The target was a YCII-related domain-containing protein.

Target sequence: MSHFVYKLVPPRPTFGPGDMSDDEAAVMGRHGAYWSGLLADGTAVVFGPVVDPAGNWGLGIVRADCEDEVRAISAADPAITSGLARVEILPMPVGIGRD

Starting minibinder: SELEIRRDERDPHRILIRYRSRSGNEVDITIRIDRDGEITIRRRERRRSRERLTRRERRFLNNVVEWDAFQLKFILAAEREGLPYPLANIRVR

In silico complex, binder last:
């Protein structure tokens, strides 16, 4: 079992509380429900928005045996399937955290 | 400093935030969304020392409030589609 960084890249740098259409918010609601489920079943360790001066983005830390499993997670992610956002998946082979 | 963020057990459309500064000052914040998607924020500060919240602390709390209010919009949108959205409680020491 390994860890991976799941970076959700928004459609524009200003995407967030002050810059989101109703349709985009609906997608993000589905996306949030999806990731809440990943948290509940232990696949995700943590997820949430990252406040970044260069533009906010989304972070998930996931447990998976390989990158292909994480790609399967992204293929079912409403933020990705809708075309709203894109994903960058990076290995995190050593994760140290609290239990 | 300490930060706690949780959904209200009695009202799933309400987020409760409690912050305690290093100087012991406390800030309680309640964020609620109504059925029309309108956000209301109530803030109560209790000073326990002569030191005030720093500019950095105030900016941090404003960011937390803004993004948690935004989270409530996602929760409402998911509820309308019949999707579960269990928001985990967060306690940071």
């Amino acid at each position: 079992m390994s860890h991976f960084v799941y970076k959700l890249v928004p459609p524009r740098p200003t995407f967030g509380p002050g810059d989101m259409s109703d349709d985009e918010a609906a997608v993000m609601g589905r996306h949030g429900a999806y990731w809440s489920g990943l948290l509940a079943d232990g696949t995700a360790v943590v997820f949430g928005p990252v406040v970044d001066p260069a533009g906010n983005w989304g972070l998930g830390i996931v447990r998976a045996d390989c990158e292909d499993e994480v790609r399967a997670i992204s293929a079912a992610d409403p933020a990705i399937t809708s075309g709203l956002a894109r994903v960058e998946i990076l290995p995190m082979p050593v994760g140290i955290g609290r239990d | 400093s300490e930060l706690e963020i949780r959904r209200d057990e009695r009202d799933p459309h309400r987020i409760l935030i409690r912050y305690r500064s290093r100087s012991g000052n406390e800030v309680d914040i309640t964020i609620r969304i109504d059925r029309d998607g309108e956000i209301t924020i109530r803030r109560r500060e209790r000073r326990r020392s002569r030191e005030r919240l720093t500019r950095r602390e105030r900016r941090f709390l404003n960011n937390v409030v803004e993004w948690d209010a935004f989270q409530l919009k996602f929760i409402l949108a998911a509820e309308r589609e019949g999707l579960p959205y269990p928001l985990a409680n967060i306690r940071v020491r």

All structures and binding effects here were computed, and none has been tested experimentally.

The first candidate combined P84L and Y85L in a binder loop, where P84 only grazed target A33 and Y85 lay against target G32 and A33. In the model, the pair made the binder less sticky toward the target. No reliable binding pose emerged, so there were no new contacts to read. A flat ring may cover those small helix residues better than a branched leucine, but losing proline could also have loosened the loop.

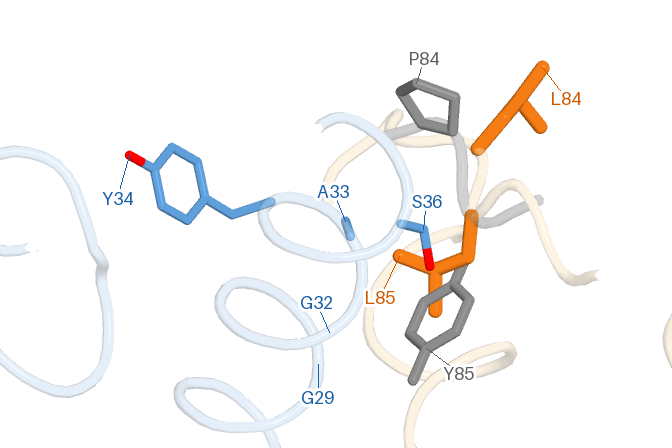
Y85L and P84L laid onto the earlier pose, with old side chains gray, new ones orange and target G29, G32, A33, Y34 and S36 blue. Dashes in these pictures mark polar contacts in a single prediction; a bond that most other predictions lack is treated as absent in the text.

N63Y changed a binder helix residue that just brushed target V51. As a result of the replacement, predicted affinity decreased relative to the starting design. The tyrosine's contacts could not be established, though its ring may have been too bulky for this spot.

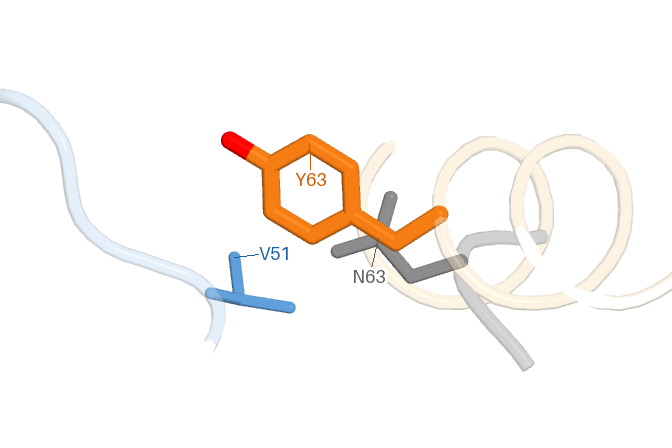
N63Y beside target V51.

E81L replaced a binder helix glutamate that rested on target R30 and formed a salt bridge with it. Checked in silico, it looked like a downgrade. The complex was too uncertain to inspect, but leucine cannot pair with arginine's positive charge, so the lost salt bridge was the likely cost.

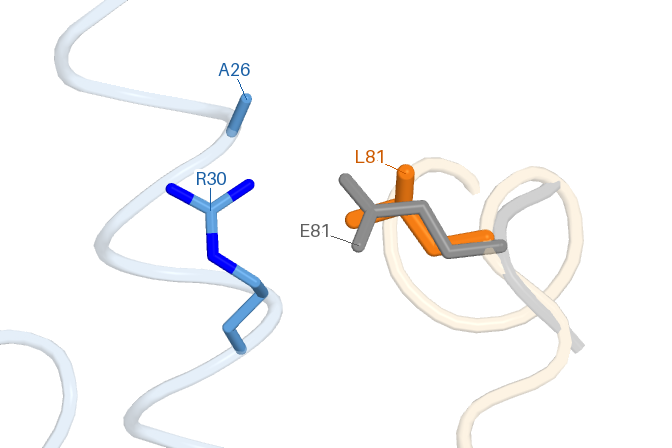
E81L laid onto the earlier pose, with target A26 and R30.

The next candidate paired N63W, at the binder's light contact with target V51, with Y85T, at the ring covering target G32 and A33. Modeled against the target, it showed a loss in affinity and no dependable pose. Extra bulk at 63 or reduced coverage at 85 could each have been responsible.

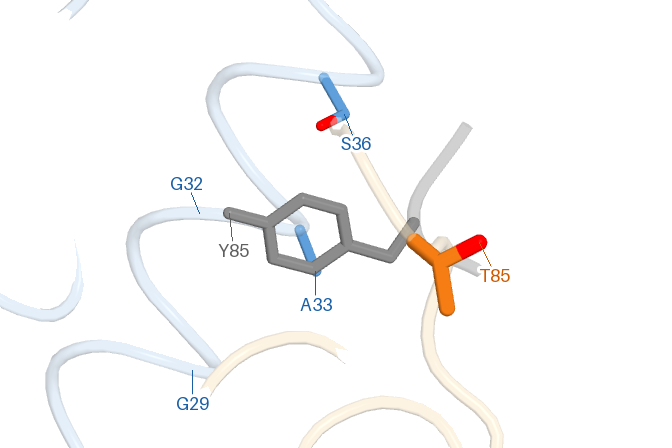
Y85T overlaid on the earlier pose, near target G29, G32, A33 and S36.

F74N swapped out a binder helix phenylalanine that sat against target M20, M28 and G29. The replacement was predicted to leave the binder less sticky. Its placement was unresolved, but a small polar amide would plausibly be a poor partner for two greasy methionines.

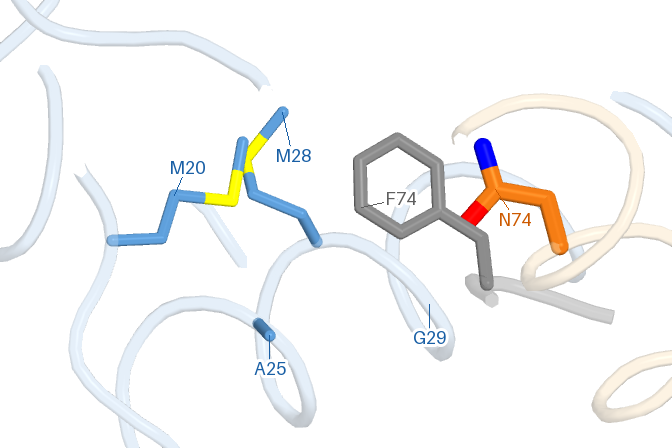
F74N among target M20, A25, M28 and G29.

W67S and L83W came together. Binder W67 reached from the helix to target loop residues P17, P49, V51 and N56, while binder L83, in a loop, leaned on target R30 and A33. With both replacements, computed affinity fell, and the model gave no trustworthy arrangement. Serine may have left the tryptophan's space empty, or the new tryptophan may have crowded the target helix.

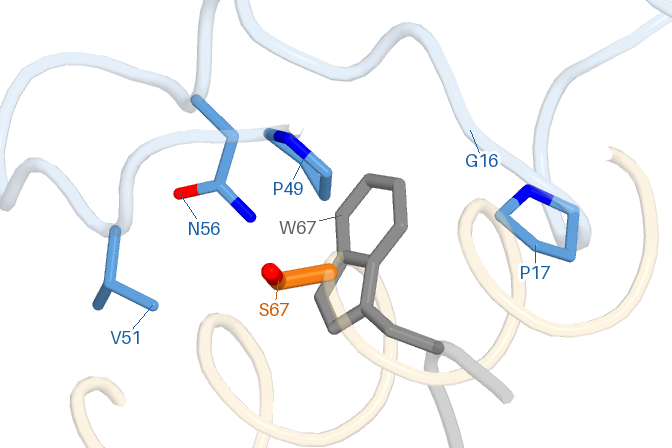
W67S with target G16, P17, P49, V51 and N56.

Another candidate joined F70L and E81F on the binder helix. F70 had contacted target G16, P17 and M20, and E81 had supplied the salt bridge to target R30. In silico, the combination came out as a downgrade, with no clear pose. The missing charge was a reasonable suspect given E81L, although this candidate alone could not separate the two replacements.

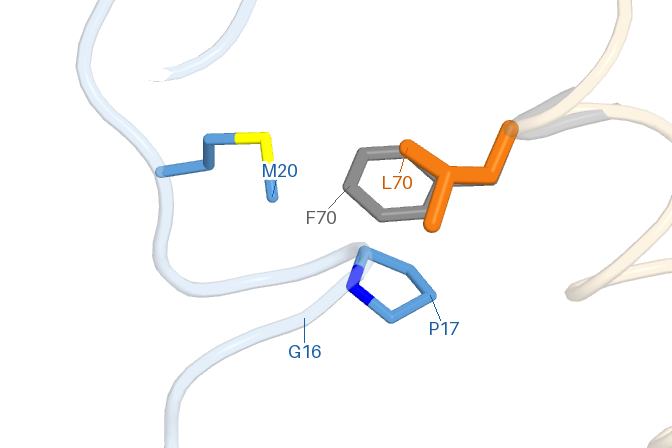
F70L superimposed on the earlier pose, with target G16, P17 and M20.

W67Q with E81W altered both the binder's contact with target P17, P49, V51 and N56 and its charge pair with target R30. Assessed against the target, this candidate gave a predicted loss in affinity. Its contacts were uncertain. It gave up a broad aromatic surface and a negative charge at once, and either might have mattered.

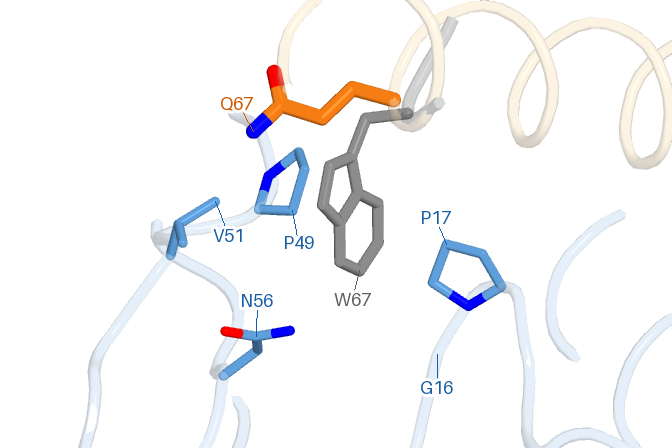
W67Q laid onto the earlier pose, among target G16, P17, P49, V51 and N56.

W67I changed only the binder tryptophan that spanned target P17, P49, V51 and N56. In the calculation, it rendered the binder less sticky, and the binder could not be placed with confidence. Isoleucine is still hydrophobic, which suggested that the site needed the size or flatness of the indole ring as well.

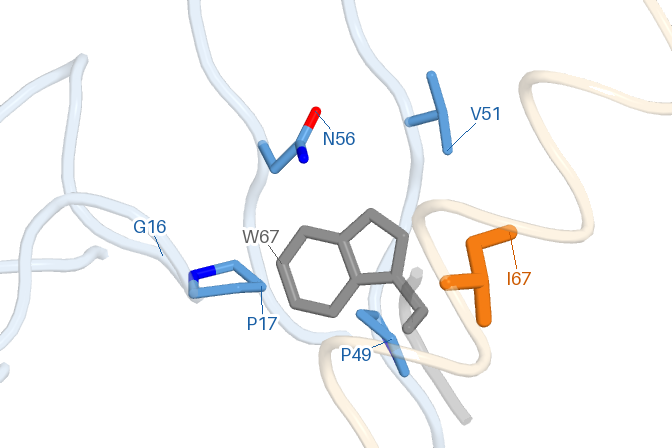
W67I facing target G16, P17, P49, V51 and N56.

E66M replaced the binder helix glutamate lying against target P17. As a result, expected affinity decreased. No firm pose was available, and the original contacts did not explain the loss, since E66 had no salt bridge to the target to give up.

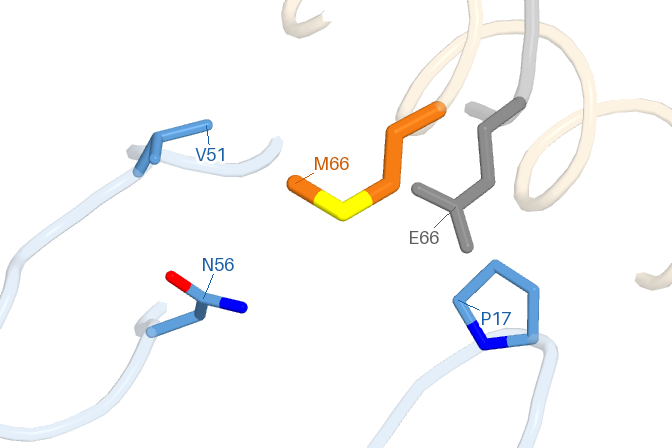
E66M near target P17, V51 and N56.

Y85T was then tried alone, removing the binder ring that covered target G32 and A33. On a computational check, it looked like a step down. The threonine's contacts stayed unknown, but this replacement was unfavorable even without N63W, perhaps because threonine was too short to cover the same surface.

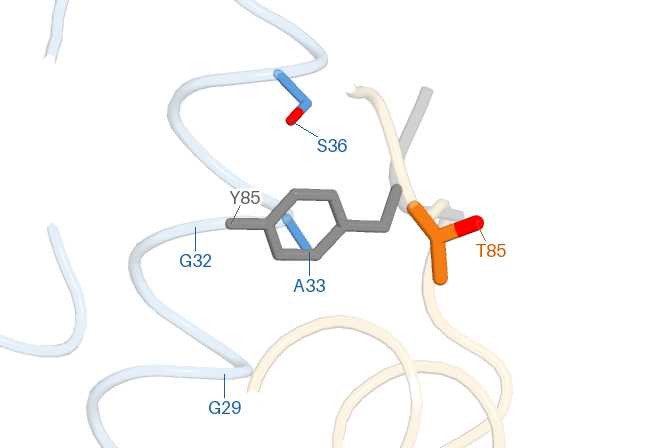
Y85T placed on the earlier pose, with target G29, G32, A33 and S36.

Y85S put a still smaller residue in place of the binder tyrosine on target G32 and A33. Modeled against the target, it registered a loss in affinity and yielded no convincing complex. Serine and threonine both keep a hydroxyl, so tyrosine's ring and reach were probably what counted.

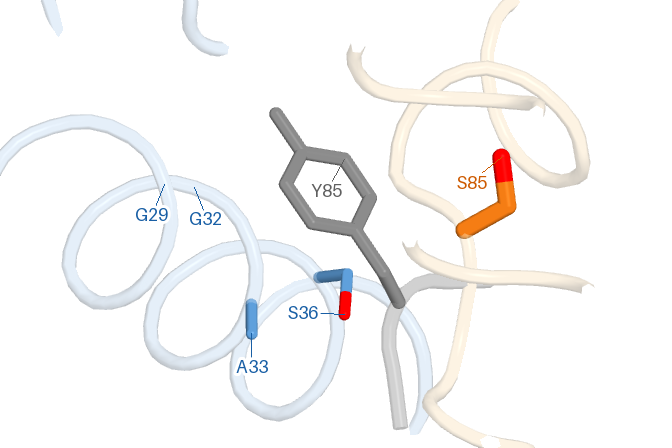
Y85S beside target G29, G32, A33 and S36.

A78S added a hydroxyl to a binder helix alanine that lightly touched target G29 and A33. By prediction, this made the binder less sticky, leaving the starting sequence as the best design so far. The pose was indeterminate. A hydroxyl tucked between two helices may have lost its water without finding a hydrogen-bond partner.

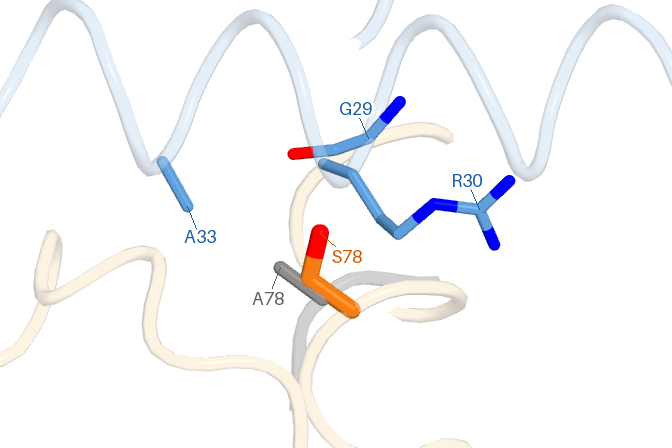
A78S overlaid on the earlier pose, opposite target G29, R30 and A33.

F70L by itself exchanged the binder phenylalanine on target G16, P17 and M20 for leucine. Predicted affinity increased by a large margin, and this became the best design so far. L70 kept the same target partners, while binder W67 gained contact with target G16 and binder F74 with target A25. The smaller side chain may have let the helix settle more snugly. The earlier loss with F70L and E81F now pointed to E81F, the only difference between those two candidates.

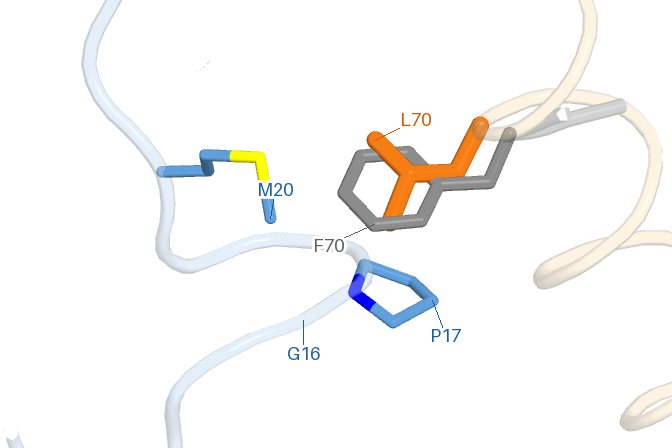
F70L against target G16, P17 and M20.

With F70L carried forward, the next candidate added N63I and F74L. Binder N63 only skimmed target V51, and binder F74 now rested on target M20, A25 and M28. Checked in silico, the pair looked like an upgrade, and both were kept. I63 made fuller contact with target V51, while L74 held target A25 and M28 but let go of M20. Isoleucine is a natural hydrophobic partner for valine and is more compact than the tyrosine and tryptophan tried there. Leucine, unlike asparagine, kept position 74 nonpolar. Either or both could have produced the gain.

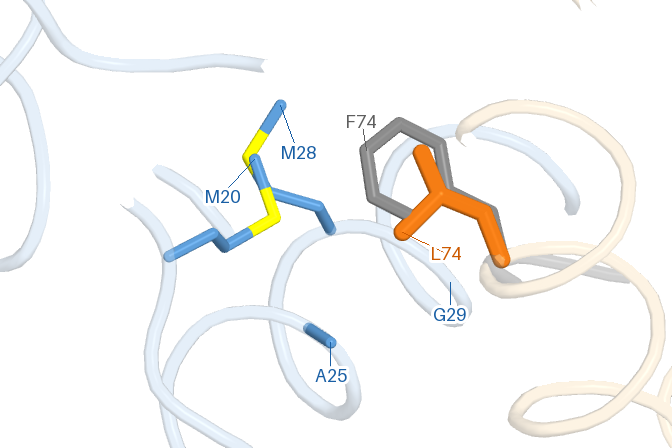
F74L with target M20, A25, M28 and G29.

On that background, L83W enlarged the binder loop leucine nestled against target R30 and A33. Evaluated against the target, it showed a large loss in predicted affinity and was dropped. The model no longer settled on a reliable pose. Tryptophan was probably too big for the space, and it might also have disturbed the nearby pairing of binder E81 with target R30.

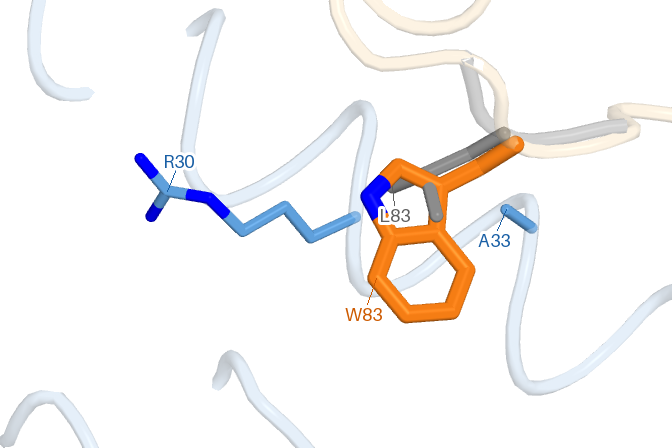
L83W laid onto the earlier pose, beside target R30 and A33.

R35D, also made on the design carrying N63I, F70L and F74L, reversed the charge of a binder loop residue with no persistent target contact. As a result, computed affinity increased, and the replacement was kept. D35 had no lasting contact either, but binder K73 gained a salt bridge with target D22, and binder Y85 extended onto target G29. The effect seemed indirect, perhaps through the binder's charge balance or loop shape, and the contacts did not reveal how it arose.

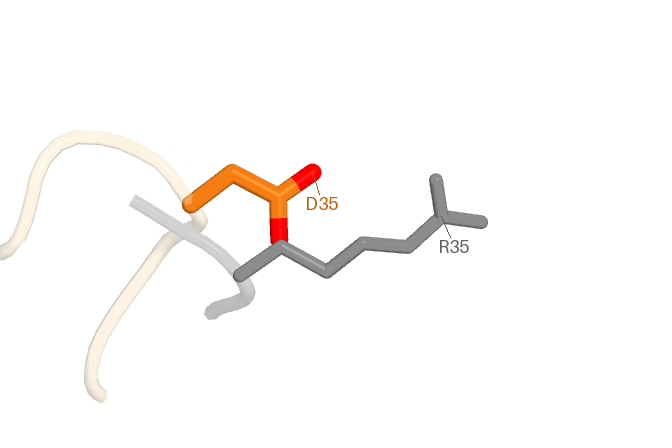
R35D, with no target residue close enough to be drawn.

The best design overall carried R35D, N63I, F70L and F74L. It was predicted to bind far better than the start, and its interface was modeled with confidence.

Final sequence: SELEIRRDERDPHRILIRYRSRSGNEVDITIRIDDDGEITIRRRERRRSRERLTRRERRFLNIVVEWDALQLKLILAAEREGLPYPLANIRVR

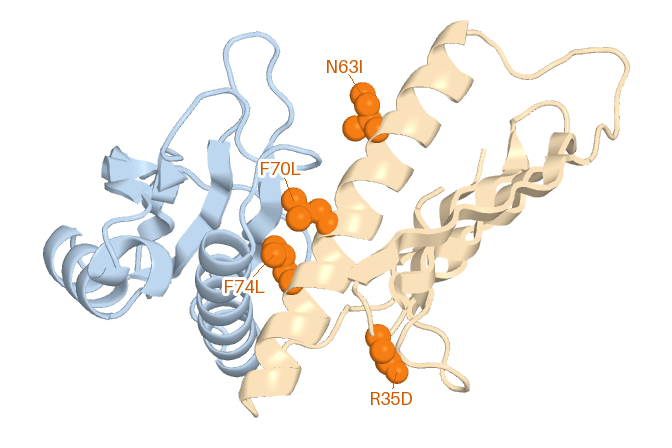
The whole final complex, with the target pale blue, the binder pale orange and the side chains that differ from the start as orange spheres.

For this target, the predictions favored a binder helix with a mostly hydrophobic face and closely matched side-chain sizes. Binder W67 provided a broad ring across target G16, P17, P49, V51 and N56, with binder E66 alongside on P17. Leucine suited binder position 70, against target G16, P17 and M20, much better than phenylalanine. Binder L74 met target A25 and M28, and the small A78 sat against target G29. Isoleucine at 63 was supported only together with L74, and its contact with target V51 was not among the final design's main ones.

Around that face, the predictions favored complementary charges, with binder E81 on target R30 and binder K73 on target D22, although K73 itself was never varied. In the following binder loop, they favored a medium-sized L83 on target R30 and A33 and an aromatic Y85 over target G29, G32 and A33. Away from the interface, aspartate was preferred to arginine at binder position 35.

The changes to avoid in the binder, by the same predictions, were shrinking W67 or Y85, trading E66 or E81 for a hydrophobic residue, putting a polar side chain at 74 or 78, and placing a bulky aromatic at 63 or 83.